# A nanobody against a cell-wall amidase: reading the interface around a helical tryptophan

A tryptophan on a helix is the landmark of this site: a broad, flat, greasy surface that three different stretches of the binder touch at once. It belongs to the target, an N-acetylmuramoyl-L-alanine amidase from Bacteroidales, of which the chain shown here may be a single domain. Enzymes of this class cut the link between sugar and peptide in the bacterial cell wall. The binder is a nanobody of 126 residues. Everything below, structures and outcomes alike, is computed, and nothing has been measured at the bench.

Target sequence: MKVLIDNGHGSNTPGKRSPDGQLREYAYTREIAERLVMELRKNGIDAERIVKEEIDVPLAERCRRANEYKASEAVLVSIHCNAAGNGSDWMSARGWEAWTSVGKTKADKLATCLYENAEHCLPGMKIRKDMTDGDQDKENGFYILKHTKCPAVLTENLFQDNKEDVEFLLSEEGKLAIVNLHVWGIMKYLGL

Starting binder sequence: QVQLVESGGGSVQAGGSLRLSCAASGNTSNVYTMGWFRQAPGKEREGVAALQTFFGNTYYADSVKGRFTVSLDNAKNTVYLQMNSLKPEDTALYYCAASSLKSAKGFLGGRGIDYWGQGTQVTVSA

In silico complex, binder last:
């Protein structure tokens, strides 16, 4: 089973940052994806990032790269940070969530494994189990979920415009927790 | 830095039981798998049992399933190996091991072991 990690956006993506600029989503997701792939490989799981470029890769090309693998032989996890607003102001929304395409039973199972491990790895953090407050970027994430043939889940790893969430995300403890929830969740899905 | 100290080895007749203990000290915050290996004279060291410390799941080599039980006392940072229905083939030097590896299968295969104990002898006479 091949595990594909899709780190969102790129250095040329406008916005997608904390209001103070300390967190930039493209850089954060690349750091997490790189650590995640390293930990998965350490545990004997065949894993790779599908976007190694610094600049953004179009959604269709991300899907093309993922679809080079047989749907029965791969899974994809797309790594993102959430936003409640447009990036100008700190906002009050917080927490972790994951998204799948409707009717994808294997993707739903992967998401369930990730949710269970998010609850354990992020104690005291809000876990958002219902679809809440749509934002403009959720439609772009839906593209990767709709057009990727293998089971695919998108994770929203806390809010890039919440001050407490960003402080946690930028800490070493926070980075380890985000990596660990993904490693444990993926391992559980694979029966490892 | 993690230090592992085994105890509980000894001699027993076939069909008997022994309980091995492994006390872990130091910084165990990144230890995700603990378990036991054994090495008989002239043979390669082999995995016996593993426990994933975060979820408590346990895994065993086929040769010991149903006879051996691994467990963890979190309060004492001590992993145990309860060995029942012992056979002469179980005679070996038993090592405690600990790893940052989450994969119990990889652990039992000897991959990514970060810390080893000095070993405790188990001898099973016919």
């Amino acid at each position: 089973m091949k595990v594909l990690i899709d780190n969102g956006h790129g250095s040329n993506t406008p916005g997608k940052r904390s209001p103070d600029g300390q967190l930039r989503e493209y850089a954060y997701t690349r750091e997490i994806a790189e650590r995640l792939v390293m930990e998965l490989r350490k545990n004997g799981i065949d894993a790779e990032r599908i976007v190694k470029e610094e600049i953004d890769v179009p959604l269709a090309e991300r899907c093309r790269r993922a679809n080079e693998y047989k749907a029965s032989e791969a899974v994809l996890v797309s790594i993102h940070c959430n936003a409640a607003g447009n990036g100008s102001d700190w906002m009050s929304a917080r927490g972790w969530e994951a998204w799948t395409s409707v009717g994808k039973t294997k993707a739903d199972k992967l998401a369930t494994c990730l949710y269970e491990n998010a609850e354990h790895c992020l104690p005291g953090m809000k876990i958002r189990k219902d679809m809440t407050d749509g934002d403009q970027d959720k439609e772009n994430g839906f593209y990767i979920l709709k057009h990727t043939k293998c089971p695919a889940v998108l994770t929203e790893n806390l809010f890039q415009d919440n001050k407490e969430d960003v402080e946690f995300l930028l800490s070493e403890e926070g980075k380890l927790a985000i990596v660990n929830l993904h490693v444990w969740g993926i391992m559980k899905y694979l029966g490892l | 830095q993690v230090q592992l100290v085994e105890s509980g080895g000894g001699s027993v007749q076939a069909g008997g039981s022994l309980r091995l203990s492994c006390a872990a000290s130091g910084n165990t915050s990144n230890v995700y798998t603990m378990g036991w290996f054994r090495q008989a004279p002239g043979k390669e060291r082999e995995g016996v049992a593993a426990l994933q410390t975060f979820f408590g799941n346990t895994y065993y080599a086929d040769s010991v399933k149903g006879r051996f039980t691994v467990s963890l006392d979190n309060a004492k940072n001590t992993v145990y190996l309860q060995m029942n229905s012992l056979k002469p083939e179980d005679t070996a030097l038993y090592y405690c091991a600990a790893s940052s590896l989450k994969s119990a299968k990889g652990f039992l295969g000897g991959r990514g072991i970060d810390y080893w104990g000095q070993g405790t002898q188990v001898t099973v006479s016919a």

Both chains are numbered sequentially, so the binder's numbers do not follow an antibody scheme.

The landmark is the target's W184. In the starting model, the binder's Y32 in CDR1 and Q52, F54 and F55 in CDR2 all rest against it, and F54 and F55 also reach the target's H120. CDR3 covers a more polar patch. There, S100 hydrogen-bonds to the target's K42, L101 lies on K42 and N43, K102 reaches N180, V183, W184 and M187, and S103 sits at N43. Each change below is made singly on the working design, meaning the best one so far, and replaces it only if predicted to be better.

## The K42 contact and the CDR2 edge

The first variant is S100T, in CDR3. Status of S100T: predicted affinity is diminished versus the working design, which stays as it was. S100 hydrogen-bonds to the target's K42. Threonine keeps the hydroxyl and adds a methyl group, but the model of this variant is too uncertain to show where T100 goes. The extra bulk may fit poorly here, though the contacts cannot confirm it.

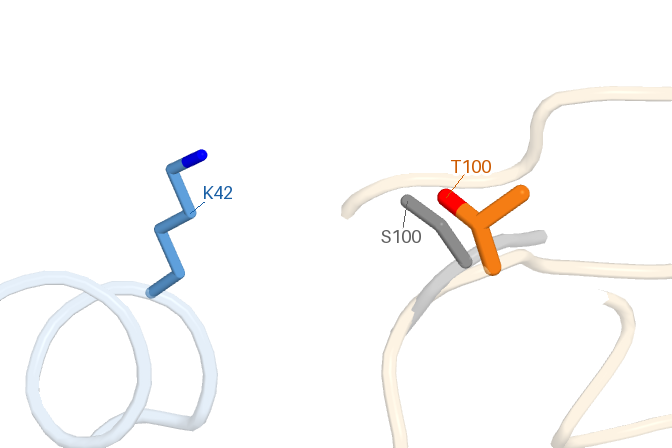
Close-up of S100T beside the target's K42, with the old side chain in gray, the new one in orange and the target in blue. Only one of the repeated predictions is pictured each time, with dashes for its possible hydrogen bonds; the description keeps to bonds found in a majority of the models.

Next comes Y59N, at the end of CDR2. Variant Y59N, scored against the target: a predicted loss in affinity, so Y59 stays. The tyrosine only grazes the target's L192, at the margin of the site. Asparagine is smaller and polar, which probably suits a leucine neighbor less well. The placement of N59 is not reliable enough to say more.

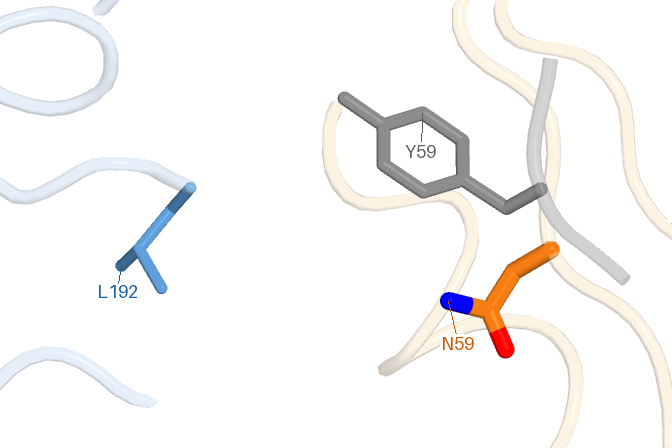
Close-up of Y59N beside the target's L192.

## CDR3 at N43

S103N changes a CDR3 residue that sits directly on the target's N43. S103N likely makes the binder, relative to the working design, a tighter one, and the change is carried forward. S103 already hydrogen-bonds to N43 through its own backbone and lies against it. N103 keeps both contacts, and its side chain adds a hydrogen bond to the backbone of N43. The neighboring K102 also gains a salt bridge with the target's E39 in this model. The longer, polar amide plausibly helps by reaching a partner that serine does not, but the shift at K102 may share in the gain.

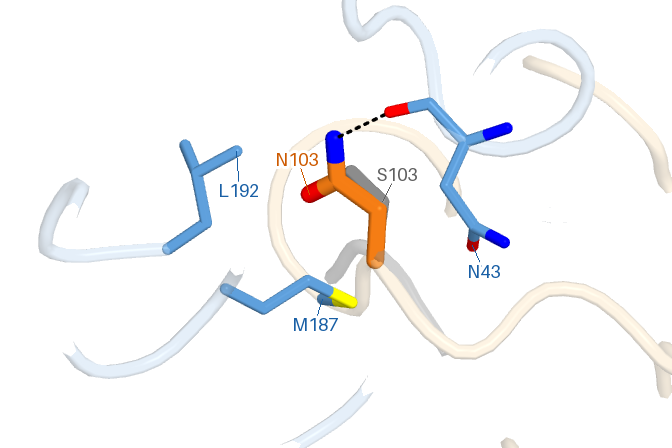
Close-up of S103N with the target's N43, M187 and L192.

N103L tests the same position with a side chain of similar size but no polar group. Modeling suggests that, upon N103L, the binder loses a large part of its affinity for the target, and N103 is kept. The asparagine makes two kinds of hydrogen bond at N43, one from its backbone and one from its side chain. Leucine cannot make the second. That loss is a likely contributor, although L103 has no dependable placement in the model.

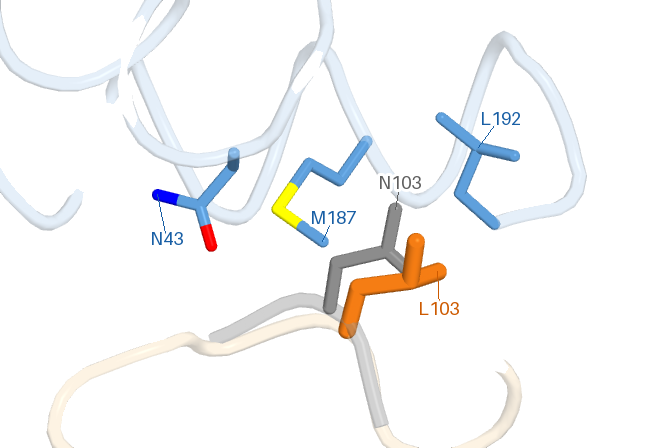
Close-up of N103L with the target's N43, M187 and L192.

## The CDR2 aromatics

F54K replaces a CDR2 phenylalanine that lies among the target's H120, C121 and W184. Status of F54K: predicted affinity is greatly diminished versus the working design, and F54 remains. Lysine swaps an aromatic ring for a flexible, positively charged chain. A charge is probably unwelcome where the phenylalanine was resting on a largely nonpolar surface, but the model does not settle on a position for K54.

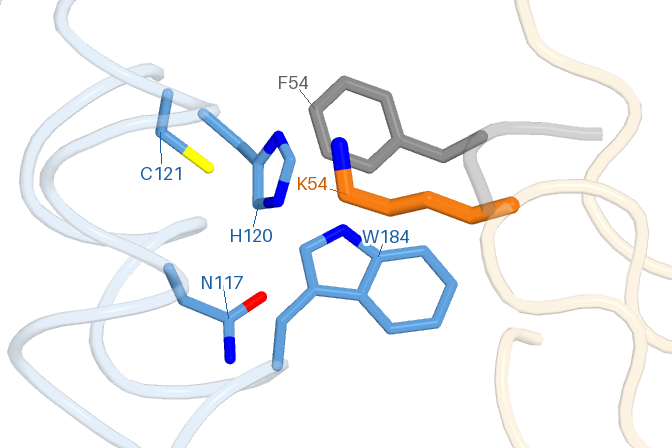
Close-up of F54K with the target's N117, H120, C121 and W184.

F55W alters the next residue along, which touches the target's N117, H120 and W184. Variant F55W, scored against the target: a predicted gain in affinity, and W55 joins the working design. The new side chain still lies on N117 and H120 and adds a hydrogen bond to N117, while its contact with W184 is no longer seen. Tryptophan is aromatic like phenylalanine but can also hydrogen-bond, which likely suits a spot that has both a ring and a polar amide within reach.

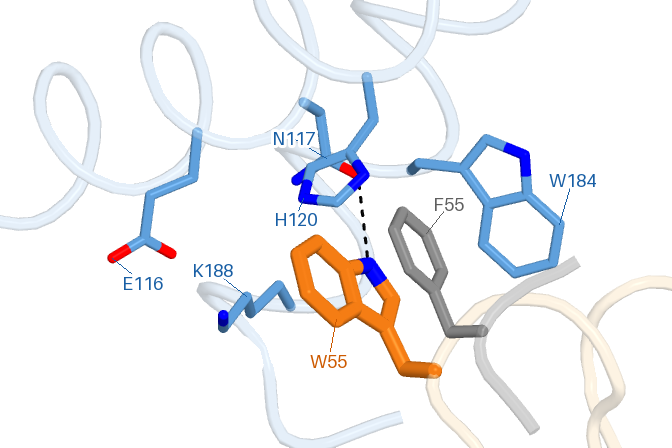
Close-up of F55W with the target's E116, N117, H120, W184 and K188.

## CDR1 at W184, and the far end of CDR3

Y32R changes the CDR1 residue that leans on the target's W184. Y32R likely makes the binder, relative to the working design, a looser one, so Y32 stays. The starting model also gave Y32 a hydrogen bond to the target's N180, but the working design shows only the contact with W184. R32 touches W184 as well, so the list of contacts does not explain the loss. One possibility is that a charged chain is a poorer partner for the indole than the tyrosine ring.

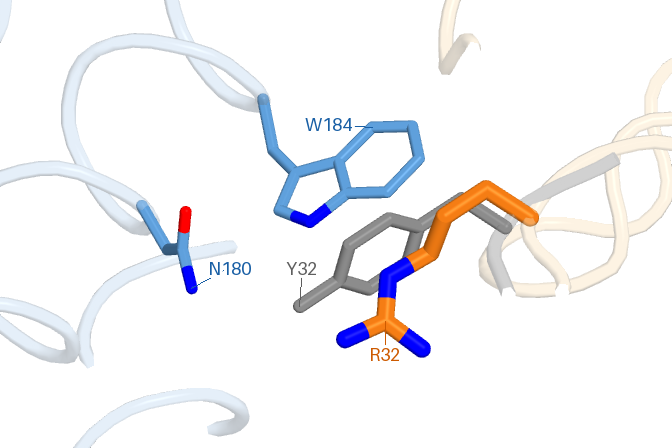
Close-up of Y32R with the target's N180 and W184.

G106L is in the later part of CDR3, where the glycine makes no lasting contact with the target. Modeling suggests that, upon G106L, the binder gains affinity for the target, and L106 is carried forward. The leucine now lies against the target's N43, close to the contacts already made by L101 and N103. The likely benefit is simple: a nonpolar side chain covers surface that glycine, having none, leaves open.

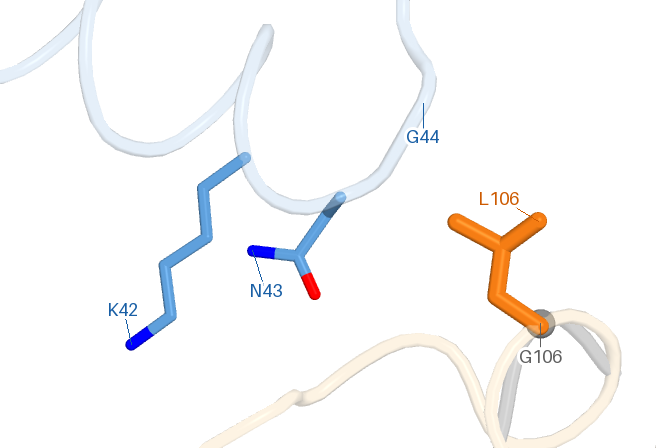
Close-up of G106L with the target's K42, N43 and G44.

## The outer edge: CDR1 and the end of CDR2

N30R is in CDR1, at a residue with no lasting contact in the working design. Status of N30R: predicted affinity is retained from the working design, and without an improvement N30 stays. The long arginine does reach the target, lying against L176. That new contact appears to be worth little, perhaps because a charged side chain gains little from a leucine.

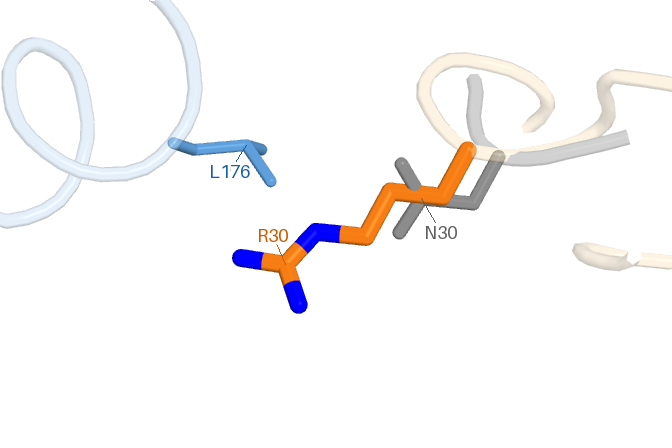
Close-up of N30R beside the target's L176.

Y59L returns to the CDR2 residue that grazes the target's L192. Variant Y59L, scored against the target: no predicted change in affinity, and Y59 is kept. L59 loses even that light touch, while W55 picks up a contact with W184. Taken with the asparagine variant, this suggests that the position tolerates losing the aromatic ring more easily than it tolerates a polar replacement, though the two were tried in different versions of the design.

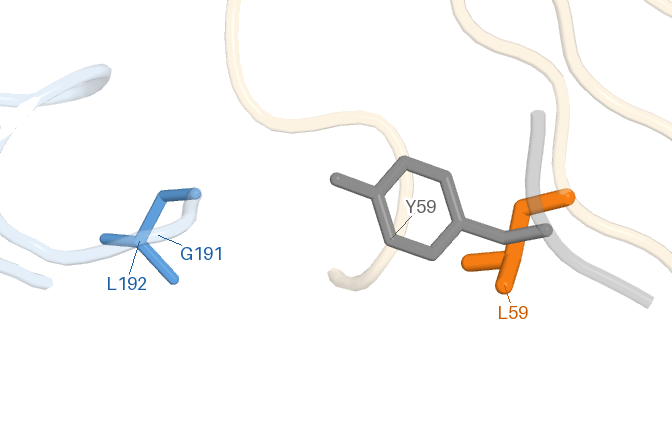
Close-up of Y59L with the target's G191 and L192.

## Position 102, between E39 and N180

K102I changes the CDR3 lysine with the most contacts in the interface. K102I likely makes the binder, relative to the working design, a much looser one, and K102 stays. The lysine forms a salt bridge with the target's E39 and a hydrogen bond to N180, its backbone bonds to N43, and it lies against V183, W184 and M187. I102 keeps the backbone bond and all three of the nonpolar contacts, but loses E39 and N180. The missing positive charge is the probable reason.

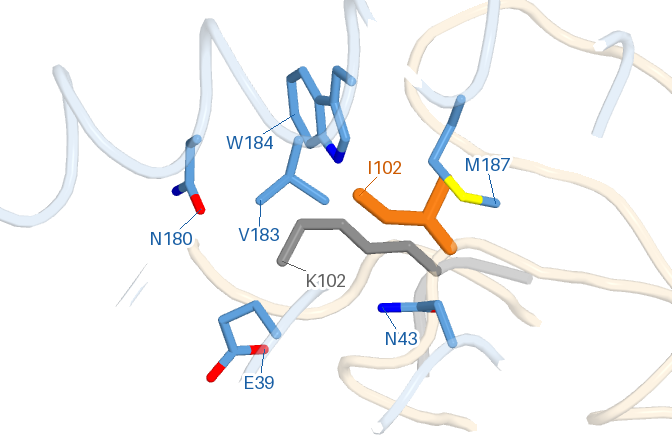
Close-up of K102I with the target's E39, N43, N180, V183, W184 and M187.

K102T puts a short, polar, uncharged side chain in the same place. Modeling suggests that, upon K102T, the binder loses much of its affinity for the target, and the lysine remains. T102 keeps its backbone bond to N43 and its contacts with W184 and M187, and it gains a hydrogen bond to W184. It no longer reaches E39, N180 or V183. Elsewhere, F54 gains N117, while Q52 loses W184 and W55 loses H120. A hydroxyl apparently cannot stand in for the longer, charged lysine.

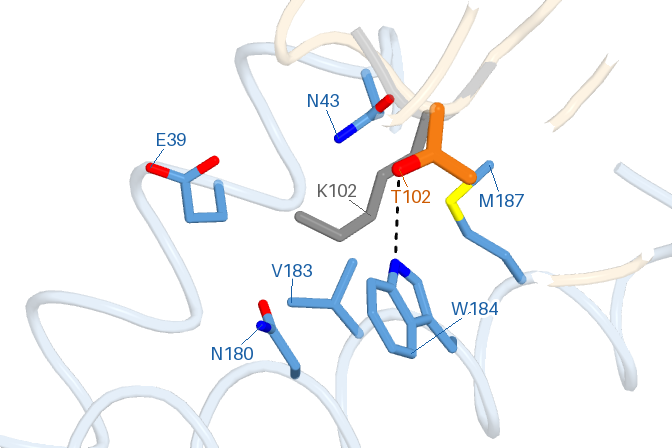
Close-up of K102T with the target's E39, N43, N180, V183, W184 and M187.

## CDR3 beside K42 and N43

N103G removes the side chain at the N43 contact altogether. Status of N103G: predicted affinity is greatly diminished versus the working design, so N103 stays. The backbone hydrogen bond to the target's N43 survives, but the side chain's own bond and its packing disappear. The backbone contact therefore seems insufficient by itself. Glycine's added flexibility may also cost something, which the contacts cannot show.

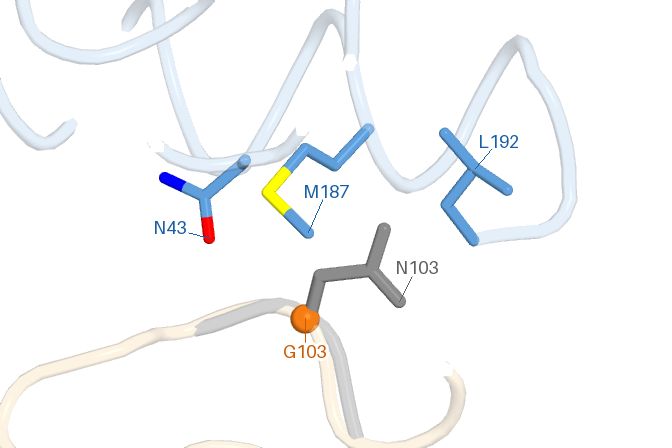
Close-up of N103G with the target's N43, M187 and L192.

L101K changes a CDR3 leucine that lies across the target's K42 and N43. Variant L101K, scored against the target: a predicted loss in affinity, and L101 is kept. K101 still touches K42 but not N43. The effects spread: S100 loses its bond to K42, K102 its salt bridge with E39, and F54 its contact with C121, while K105 gains L192. Placing one lysine beside another probably brings like charges together, though the wider rearrangement could matter as much.

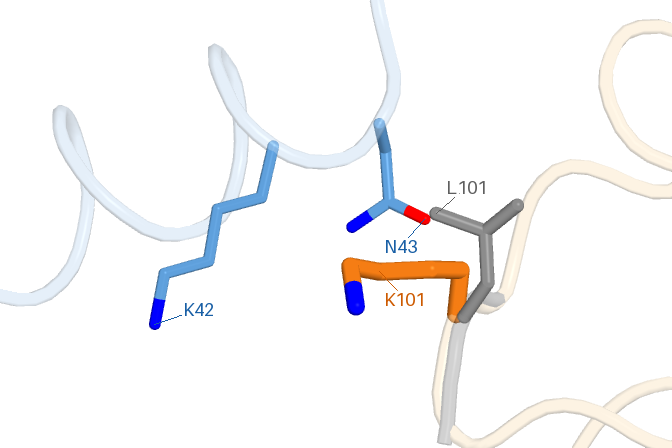
Close-up of L101K with the target's K42 and N43.

K102L offers leucine in place of the central lysine. K102L likely makes the binder, relative to the working design, a far looser one, and K102 stays. L102 keeps its backbone bond to N43 and its contacts with W184 and M187, but loses E39, N180 and V183. Q52 exchanges its contact with W184 for a hydrogen bond to the backbone of L192, and F54 loses C121. As with isoleucine and threonine, the substitute lacks the charge to pair with E39.

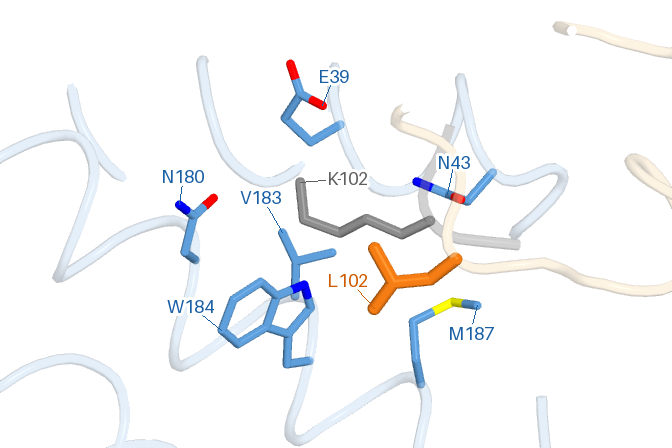
Close-up of K102L with the target's E39, N43, N180, V183, W184 and M187.

L106N places a polar side chain at the far end of CDR3. Modeling suggests that, upon L106N, the binder loses affinity for the target, and L106 remains. N106 gives up the leucine's packing on N43 and gains a hydrogen bond from its side chain to the backbone of the same residue. That trade looks unfavorable, probably because the nonpolar cover is worth more here than one added polar contact.

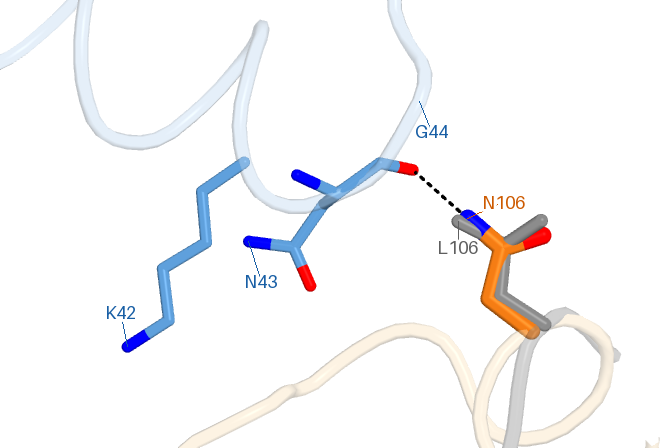
Close-up of L106N with the target's K42, N43 and G44.

L106A keeps the position nonpolar but trims it to a methyl group. Status of L106A: predicted affinity is diminished versus the working design, and L106 stays. A106 has no lasting contact with the target, whereas the leucine lies on N43. Alanine is probably too small to cover that surface, so size appears to matter as well as greasiness.

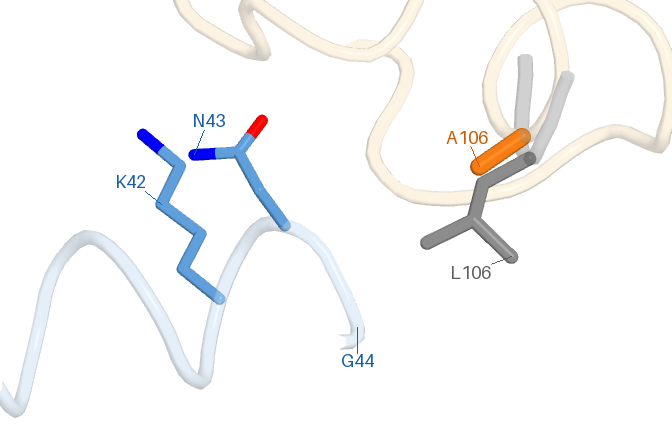
Close-up of L106A with the target's K42, N43 and G44.

## CDR1 at W184, with L106 in place

Y32R is tried again, now in a design that carries L106. Variant Y32R, scored against the target: a predicted loss in affinity, as before, and Y32 stays. R32 again rests on W184. Around it, W55 gives up its hydrogen bond to N117 and turns to W184, contacting its side chain and bonding to its backbone. F54 gains N117, and S100 loses its bond to K42. The lost polar contacts may contribute, along with the loss of tyrosine's ring, but the model does not separate them.

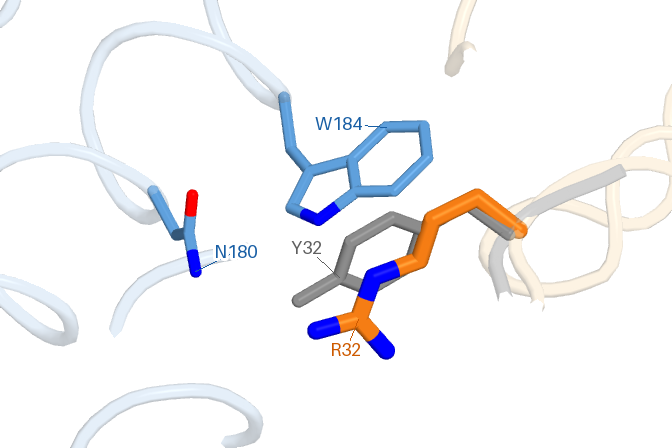
Close-up of Y32R with the target's N180 and W184, in the design carrying L106.

## What this target wants from a binder

The best design overall carries S103N, F55W and G106L, and is predicted to bind far more strongly than the starting one. The model of its interface is held with moderate confidence.

Final binder sequence: QVQLVESGGGSVQAGGSLRLSCAASGNTSNVYTMGWFRQAPGKEREGVAALQTFWGNTYYADSVKGRFTVSLDNAKNTVYLQMNSLKPEDTALYYCAASSLKNAKLFLGGRGIDYWGQGTQVTVSA

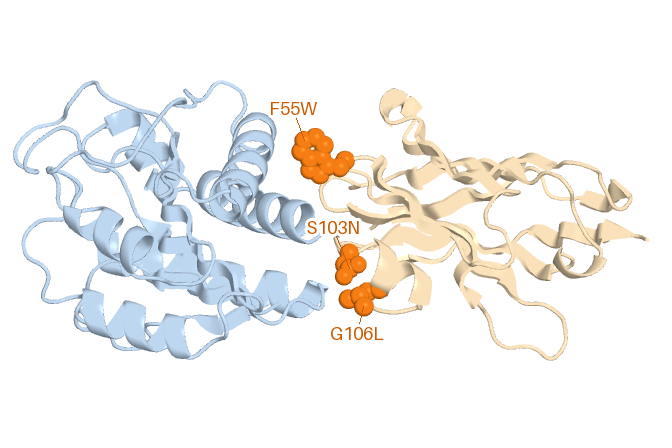
The whole final complex, with the target in pale blue, the binder in pale orange and the side chains that differ from the start as orange spheres.

The predictions favor a binder that meets two kinds of surface at once. Around W184, H120 and N117 they favor aromatic side chains from CDR1 and CDR2: tyrosine at 32, phenylalanine at 54 and tryptophan at 55. Arginine at 32 and lysine at 54 both score worse, so positive charge looks like a poor choice at these two positions.

Around E39, K42 and N43 they favor a CDR3 with a precise mix. Position 102 wants lysine, whose charge can meet E39 while the chain also reaches N180. Isoleucine, threonine and leucine all lose both partners and all score far worse. Position 103 wants asparagine, since serine, leucine and glycine each do less well. Position 106 wants a nonpolar side chain with some bulk: leucine outscores glycine, alanine and asparagine. Position 101 is better left as leucine than made into a second lysine near K42, and serine at 100 is better kept, though the reason there is unclear.

The edge is more forgiving. Position 59 accepts leucine as readily as tyrosine but not asparagine, and arginine at 30 gains a contact without a predicted benefit. The broader lesson is that an added contact is not always an improvement: what it replaces, and whether its chemistry matches the surface beneath it, seem to count for more.